# Side-chain swaps in a minibinder against a Paenibacillus AAA family ATPase

The target was an AAA family ATPase from Paenibacillus, possibly a single domain: MKINNNYLKEQLKHLYWLNGGPCAGKTTMTKKFVEEHCQWLFQVVEEMMDFFIINLLKLPDDKPIIIDLGIMPEFILLFIPEERMICFYTSDAEIERLYYFREDHKMILDCINAYTLYPEETIKHSNKSMIKFSNEIKNACTKLGIKTIERTPNMSVEEQFRLVREHFKILG

The starting design was a 79-residue minibinder: SKYKALLKNFLYYASPFGPDDDDELEDLIDKADEDNAPEILKEIADEVIKKIKKNSKDTKLVKIVKKAAEAALKFLQNN

In silico complex, binder last:
Amino acid sequence: MKINNNYLKEQLKHLYWLNGGPCAGKTTMTKKFVEEHCQWLFQVVEEMMDFFIINLLKLPDDKPIIIDLGIMPEFILLFIPEERMICFYTSDAEIERLYYFREDHKMILDCINAYTLYPEETIKHSNKSMIKFSNEIKNACTKLGIKTIERTPNMSVEEQFRLVREHFKILG
Amino acid sequence: SKYKALLKNFLYYASPFGPDDDDELEDLIDKADEDNAPEILKEIADEVIKKIKKNSKDTKLVKIVKKAAEAALKFLQNN
């Protein structure tokens, strides 16, 4: 099967992408969108979307969809323009501070403890890897001209949401 | 390049607890192009599977990684 870029651009025009590493507000913004714009759909990708596009085409196309997924953006930008993608990042220190205490990471920690031979070492490695990947995503987004917002401890959820709405041109 | 980005995304998401530092694999990913990306993907999958088998009490993740690699390989060969 061969899919051209123009077809994908048309079929995916309802998708809006929240990019960036962990602990920078992606899931919080998605929840704000569902609360404030209840007609939008939310898609959390728990596992690898098997490269990527085929599964995205299976999503409903009758409503705008927020994608909450941190990835290197170069391939997706062939089909999702930069005005429909925003990147969040935070400091390495904030990721280190928050990574182990997030509610959704309890399941990750349980998996590490249950299924690995060296849980403490695996936790440290996992955190280091997430920080590295987060910075690579942020650097790639910046280089490609994608709107990139630092989530600081002083930035309220409402201020971050306002910036996202401004970028996506959503009034209200 | 887009092929470097695709392979890096696969490496990070296929490695359930993050990939090890691996200078050889990073060098291969840095050289990724349309012609060699499928072979590099197979090397990534093999390395991830080796590490799962070495460090895991449960090898069910091996099947998940193999399925993801097959889907990614089909995508690369068709696009």

The binder's first helix lay against target Met48, Ile71, Met72 and Phe133, and the following loop ran along target His125. The region after its third helix met the backbone of target Tyr115 and Leu117, while its fourth helix covered target Phe51, Ile53 and Phe75.

All structures were computed, and every effect on binding was judged from a model's assessment of the interface, never measured. Each mutant was built on, and compared with, the current lead, initially the starting design.

## Mutant 1: Asn9Trp, Tyr13Trp, Ala68Trp, Asn78Tyr

In the first helix, binder Asn9 and Tyr13 hydrogen-bonded to the backbone of target Met72 and Gly70, respectively. Binder Ala68 and Asn78, in the fourth, only grazed the target. The mutant's predicted grip was far looser than before. No reliable pose emerged, perhaps because so many larger rings crowded the interface.

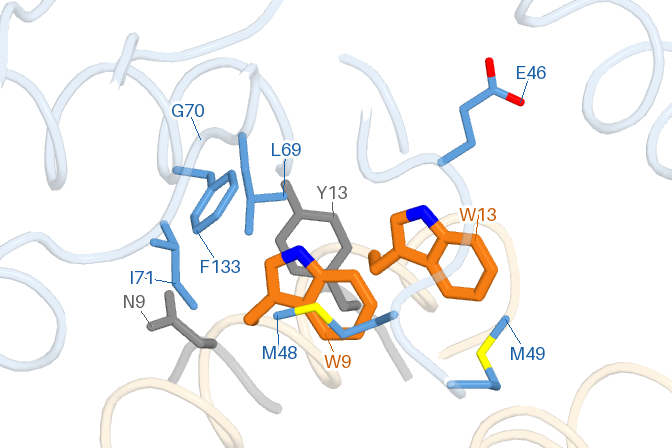
Asn9Trp and Tyr13Trp near target Met48, Ile71 and Phe133, with old side chains gray, new ones orange and target residues blue. Here and below, any dashes link polar atoms that lie close in one sampled model; some don't hold up in repeat predictions, and the text doesn't count them.

## Mutant 2: Leu6Ala, Tyr13Phe, Pro19His, Asn55Ser

Binder Leu6 rested on target Phe75, and binder Tyr13 on target Met48, Ile71 and Phe133. Binder Pro19 and Asn55 made backbone hydrogen bonds to target His125 and Leu117, respectively. Relative to the current lead, this mutant was predicted to bind far worse. The model could not place it confidently, leaving no swap individually accountable.

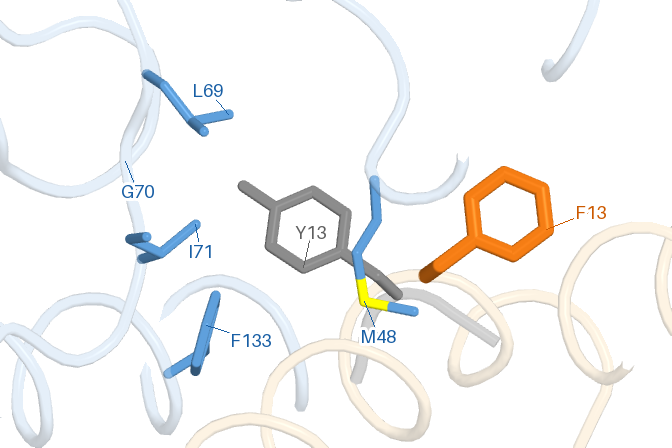
Tyr13Phe near target Met48, Gly70 and Ile71.

## Mutant 3: Ser56Ala, Leu61Ala

Binder Ser56, in the loop before the fourth helix, brushed target Tyr115; binder Leu61, within that helix, had no steady contact. The binder with these swaps was a much weaker predicted hit. Both alanines stayed largely clear of the target, yet distant binder Tyr13 lost target Ile71. The old side chains may have supported the binder's own shape.

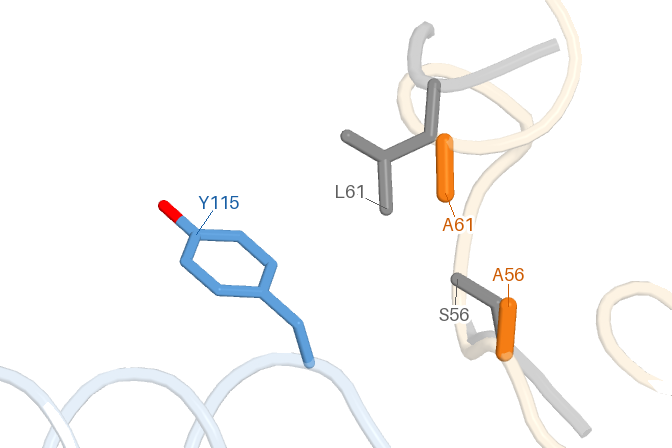
Ser56Ala and Leu61Ala, with target Tyr115.

## Mutant 4: Asn55Trp, Asn78Val

Binder Asn55, ending the third helix, paired backbones with target Leu117, while binder Asn78 skimmed target Met1 and Lys2. The modelled grip was much looser than before. No trustworthy pose was found; a bulky indole may have obstructed the close approach that backbone pairing requires.

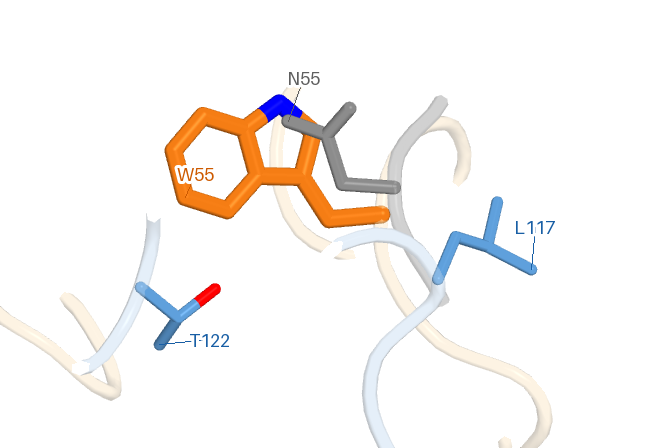
Asn55Trp near target Leu117 and Thr122.

## Mutant 5: Ala5Val, Tyr12Ser, Phe17Tyr, Lys54Tyr

Binder Ala5 touched target Glu74, and binder Tyr12 covered target Ser129 and Phe133. Binder Phe17 met target Ile112 and Thr122; binder Lys54 grazed target Leu117. Against the current lead, the mutant was expected to bind far worse. Its placement was uncertain, and losing the broad ring at position 12 was one plausible cause.

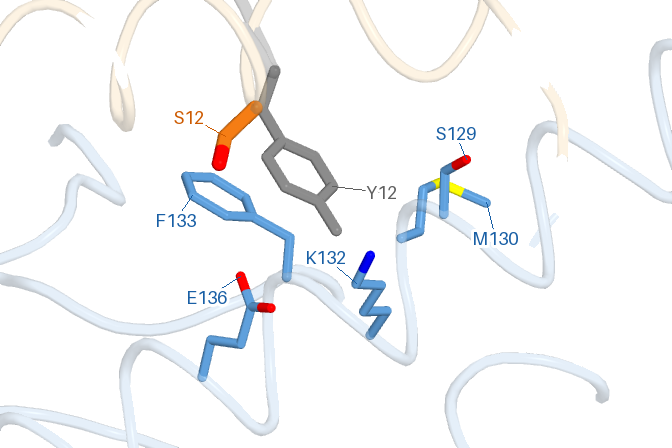
Tyr12Ser near target Ser129 and Phe133.

## Mutant 6: Tyr13Phe, Ser56Ala

Both swaps removed a binder hydroxyl: from Tyr13, which hydrogen-bonded to target Gly70, and from Ser56, beside target Tyr115. This binder was a far weaker computed hit. Binder Phe13 kept target Met48 but lost the hydrogen bond and the packing on target Ile71 and Phe133. Either swap could have mattered, though Ser56Ala was shared with mutant 3.

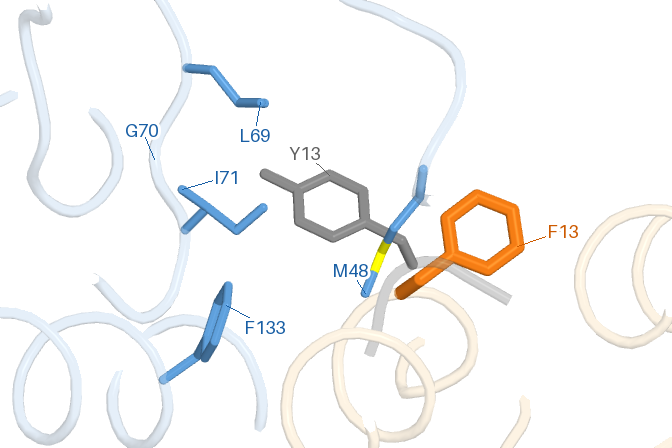
Tyr13Phe near target Gly70, Ile71 and Phe133.

## Mutant 7: Tyr13Phe, Pro16Gln, Gly18His, Asp20Gly

Binder Tyr13 lay against target Met48, Ile71 and Phe133. In the following loop, Pro16 had no steady partner, Gly18 made a backbone hydrogen bond to target His125, and Asp20 grazed that histidine. The predicted grip was tighter than before, and all four swaps were carried forward.

Binder Gln16 hydrogen-bonded to target Ser126 and packed on target Ile108 and Met130. Binder His18 kept the backbone bond while adding packing on target His125, to which binder Gly20 also bonded. Binder Phe13 settled on target Met48 and Met49. Since Tyr13Phe had appeared in weaker mutants, the loop's closer, more polar fit was the likelier explanation, although no swap was isolated.

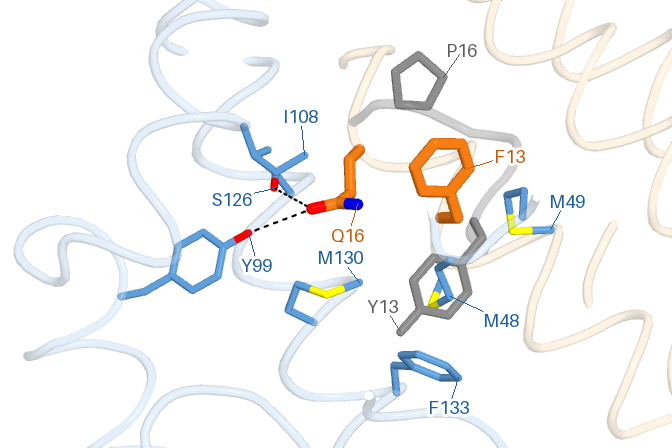
Tyr13Phe and Pro16Gln near target Met48, Met49, Ser126 and Met130.

## Mutant 8: Tyr3Phe, Ala68Phe

Binder Tyr3 brushed target Phe75, and binder Ala68 touched target Met49. Relative to the current lead, the mutant was predicted to bind about the same, and it was not kept. Binder Phe3 made no steady contact, while binder Phe68 met target Met48 instead, apparently trading one greasy contact for another.

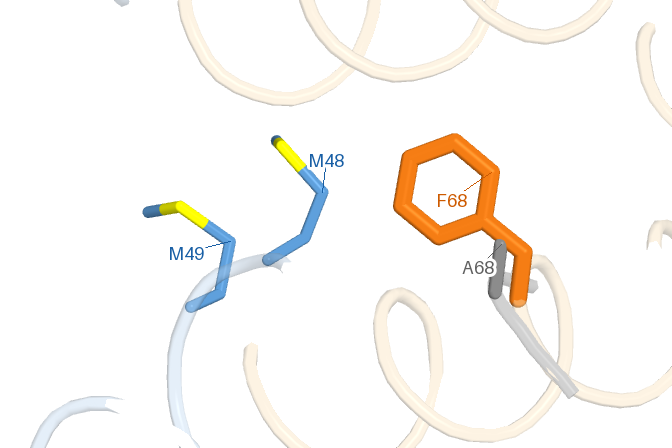
Ala68Phe near target Met48 and Met49.

## Mutant 9: Ile64Lys, Asn79Gln

Binder Ile64, in the fourth helix, had no steady target contact, and the terminal Asn79 rested on target Met1. The binder with these swaps was a stronger predicted hit and became the current lead.

Binder Lys64 still lacked a partner, and binder Gln79 only grazed target Asn5. Elsewhere, binder Tyr12, Phe13 and Gln16 gained target Met130, Ile71 and Ser129, respectively, while binder Lys8 lost its salt bridge to target Glu136. The swapped residues' own contacts did not explain the gain.

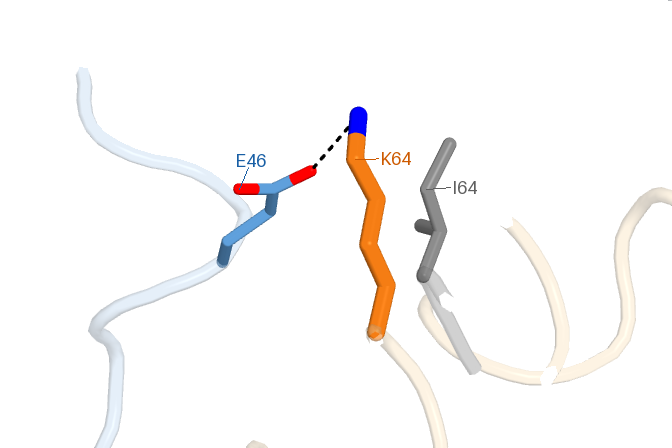
Ile64Lys, with target Glu46.

## Mutant 10: Ala5Arg, Tyr12Ile, Phe17His, Ala72Gly

Binder Ala5 touched target Glu74; binder Tyr12 covered target Ser129, Met130 and Phe133; and binder Phe17 met target Cys111 and Ile112. Binder Ala72 had no steady contact. The computed grip was far looser than before. No dependable pose emerged. As in mutant 5, position 12 lost its ring, though glycine could also have loosened the fourth helix.

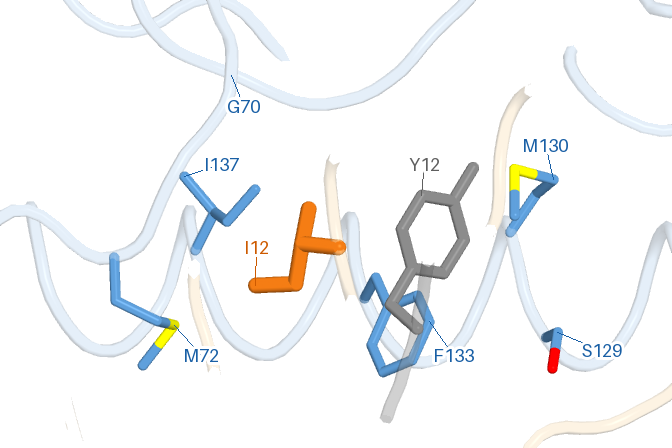
Tyr12Ile near target Ser129, Met130 and Phe133.

## Mutant 11: Pro19His, Leu61Ala

Binder Pro19 lay against target Tyr118 and Glu121, while binder Leu61 had no steady partner. Compared with the current lead, this mutant was expected to bind worse. The pose shifted, binder His19 met target Thr116 and Thr122, and binder Ser15 lost its bond to target His125. Proline may have braced the loop, but Leu61Ala had also accompanied an earlier decline.

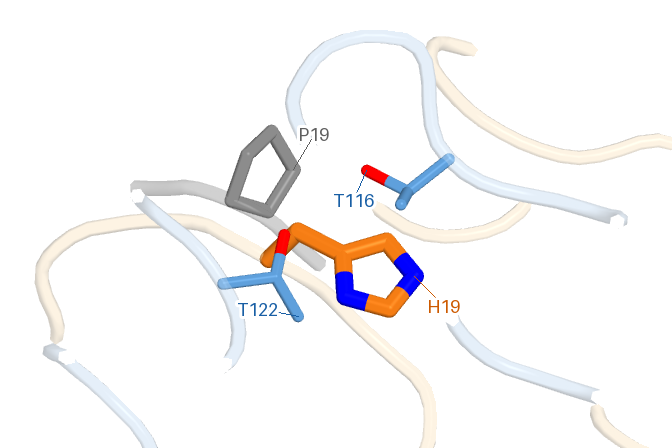
Pro19His near target Thr116 and Thr122, with the old binder laid onto the new pose.

## Mutant 12: Lys2Glu, Lys8Arg, Asp22His, Lys74Thr

Binder Lys2 and Lys8 packed on target Leu78 and Met72, respectively. Binder Asp22 hydrogen-bonded to target His125, and binder Lys74 grazed target Asp50. This binder was a much weaker modelled hit. Binder Glu2 and Arg8 kept the old packing, but binder His22 only brushed target Ser129, and Thr74 made no steady contact. Binder Ser15 also released target His125, suggesting a loosened loop.

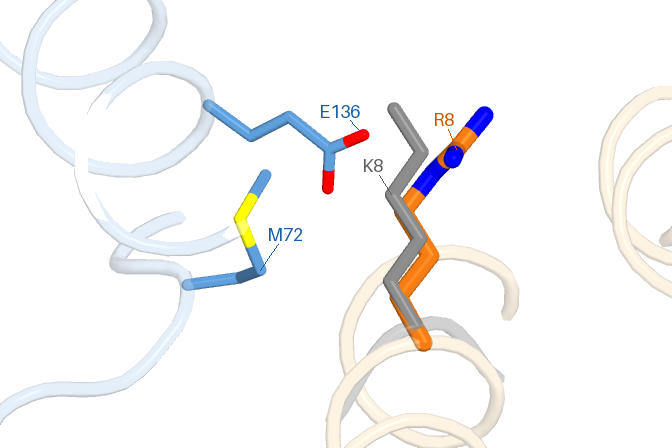
Lys8Arg near target Met72 and Glu136.

## Mutant 13: Leu6Arg, Lys8Arg

In the first helix, binder Leu6 skimmed target Met49, and binder Lys8 rested on target Met72. The predicted grip was looser than before. Binder Arg8 kept that contact without forming a salt bridge, and binder Arg6 reached target Phe75. A charge may have suited this greasy patch poorly, though Lys8Arg could have contributed.

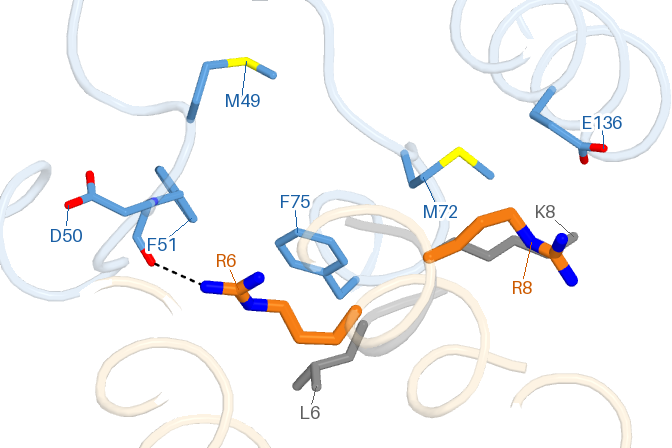
Lys8Arg and Leu6Arg near target Met72, Phe75 and Glu136.

## Mutant 14: Phe17Tyr, Ala71Ile

Binder Phe17 packed on target Cys111 and Ile112, while binder Ala71 grazed target Asp50 and Phe51. Relative to the current lead, predicted binding was about the same, so neither swap was kept. Binder Tyr17 retained target Ile112, and binder Ile71 reached target Met49 and Phe52. Losses elsewhere, including binder Gln16's bond to target Ser129, may have offset the new packing.

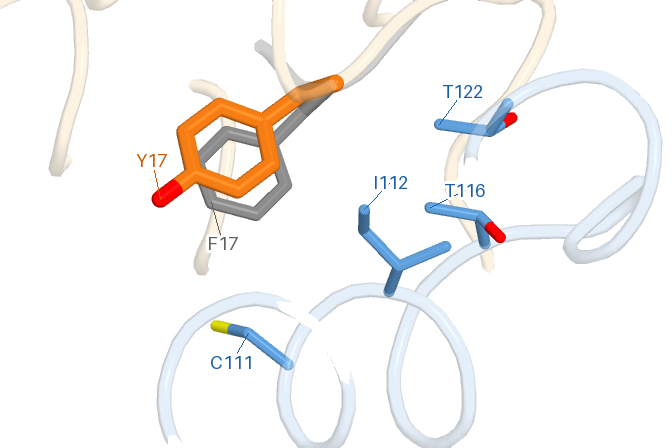
Phe17Tyr near target Cys111 and Ile112.

## Mutant 15: Asn9Trp, Ser15Thr, Asp58Trp, Gln79Ser

Binder Asn9 hydrogen-bonded to the backbone of target Met72, and binder Ser15's backbone bonded to target His125. Binder Asp58 and Gln79 touched the target only lightly. The resulting binder was a far weaker predicted hit. Like mutant 1, it had no credible pose, casting suspicion on the shared Asn9Trp.

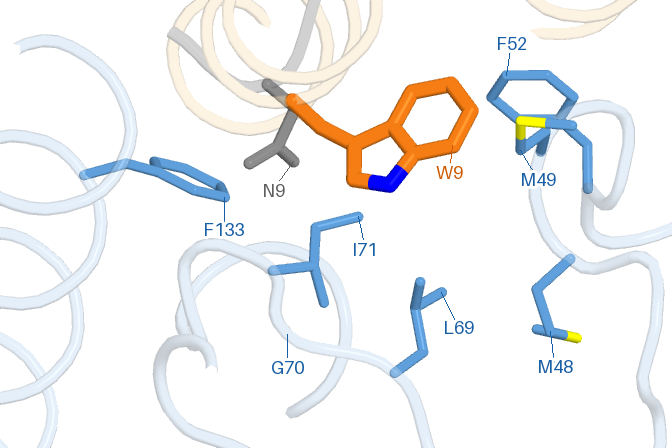
Asn9Trp near target Met48, Ile71 and Phe133.

## Mutant 16: Leu6Val, His18Phe, Lys50Asp, Asn55Asp

Binder Leu6 brushed target Met49, binder His18 leaned on target His125, and binder Lys50 had no steady partner. Binder Asn55 hydrogen-bonded to target Thr122 and the backbone of target Leu117 and Tyr118. The modelled grip was much looser than before.

Binder Val6 reached target Phe75, and binder Phe18 stayed on target His125. Binder Asp55 kept most bonds but lost the side-chain bond to target Leu117, plausibly because aspartate lacks asparagine's amide donor. That alone may not explain so large a drop.

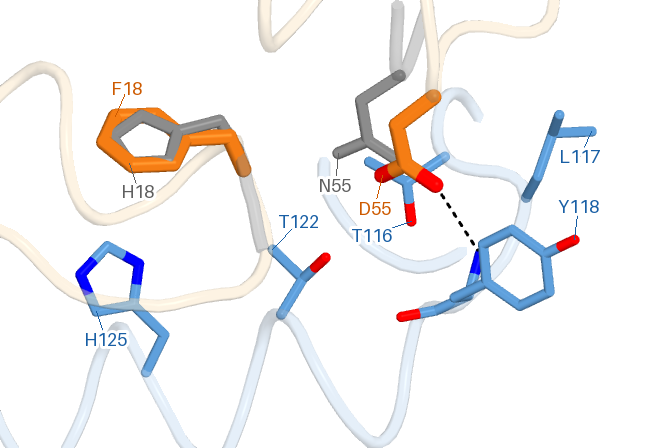
Asn55Asp and His18Phe near target Leu117, Tyr118, Thr122 and His125.

## Mutant 17: Lys2Pro, Leu6Val, Asn55Asp, Asp58Gly

Binder Lys2 packed on target Leu78, and binder Asn55 bonded to target Leu117, Tyr118 and Thr122. Binder Leu6 and Asp58 grazed target Met49 and Tyr115, respectively. Against the current lead, this mutant was predicted to bind far worse. The pose shifted, binder Pro2 moved to target Glu74, and binder Asp55 lost all steady contact. Asn55Asp again looked suspect, but Leu6Val had accompanied it both times.

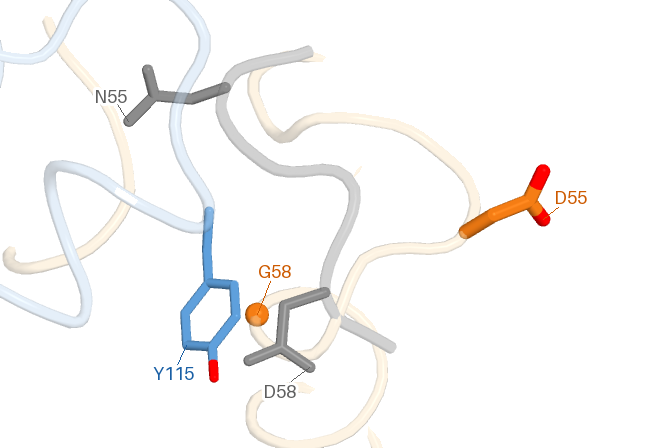
Asn55Asp and Asp58Gly near target Tyr115, with the old binder laid onto the new pose.

## Mutant 18: Asn9Phe, Phe10Tyr

Binder Asn9 packed on target Ile71 and Met72, bonding to the latter's backbone, while binder Phe10 skimmed target Met49. The binder with these swaps was a much weaker computed hit. Binder Tyr10 had no steady contact. Binder Phe9 packed on target Met48, Ile71 and Phe133 but lost the hydrogen bond. Together with the Asn9Trp mutants, this suggested that aromatic bulk could not replace a small polar anchor.

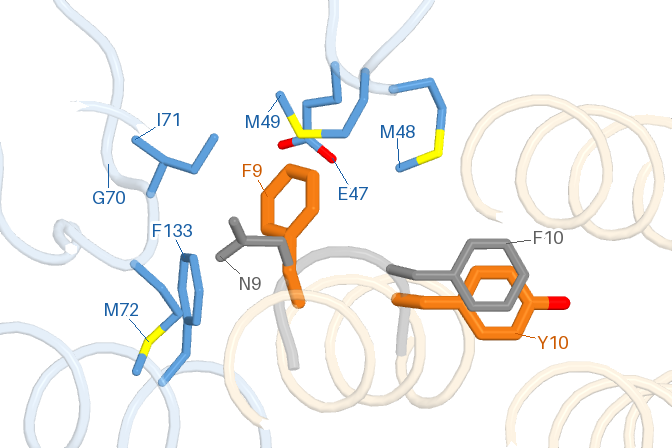
Asn9Phe and Phe10Tyr near target Met48, Ile71, Met72 and Phe133.

## The final design

Mutant 9 was best overall, with a confidently modelled interface and far better predicted binding than the start. It carried Tyr13Phe, Pro16Gln, Gly18His, Asp20Gly, Ile64Lys and Asn79Gln.

Final sequence: SKYKALLKNFLYFASQFHPGDDDELEDLIDKADEDNAPEILKEIADEVIKKIKKNSKDTKLVKKVKKAAEAALKFLQNQ

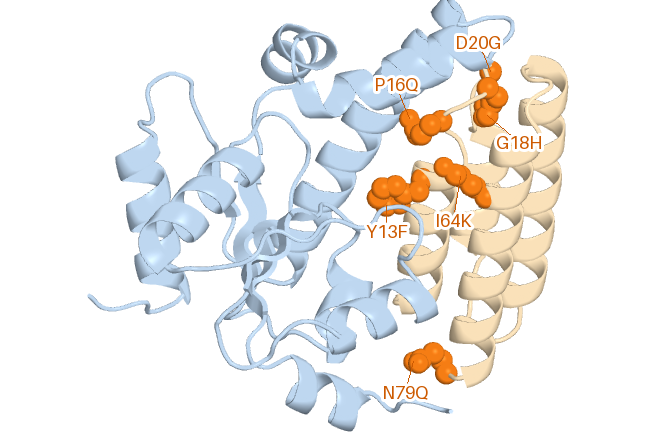
The final complex, with the target pale blue, the binder pale orange and side chains that differ from the start as orange spheres.

## What this target wants from a binder

The predictions favored polar anchors set among hydrophobic contacts, although swaps always came in groups, so individual preferences remained inferences. In the binder's first helix, they favored a small amide at position 9 for the target's Met72 backbone, and aromatic rings at 12 and 13 for target Phe133, Met48 and Ile71.

In the following loop, they favored Gln16 for target Ser126 and Ser129, an aromatic residue at 17 for target Ile112, and His18, Pro19, Gly20 and Asp22 around target His125. Binder Asn55 and Ser56 supplied hydrogen bonds to the target's backbone between Tyr115 and Tyr118, while binder Phe75 covered target Ile53, Phe75 and Leu78.

The predictions argued against large rings at binder positions 9 and 55, aspartate at 55, removing the ring at 12, and trimming Ser56 or Leu61 to alanine. Mutants with extra hydrophobic bulk at 68 or 71 brought no predicted gain.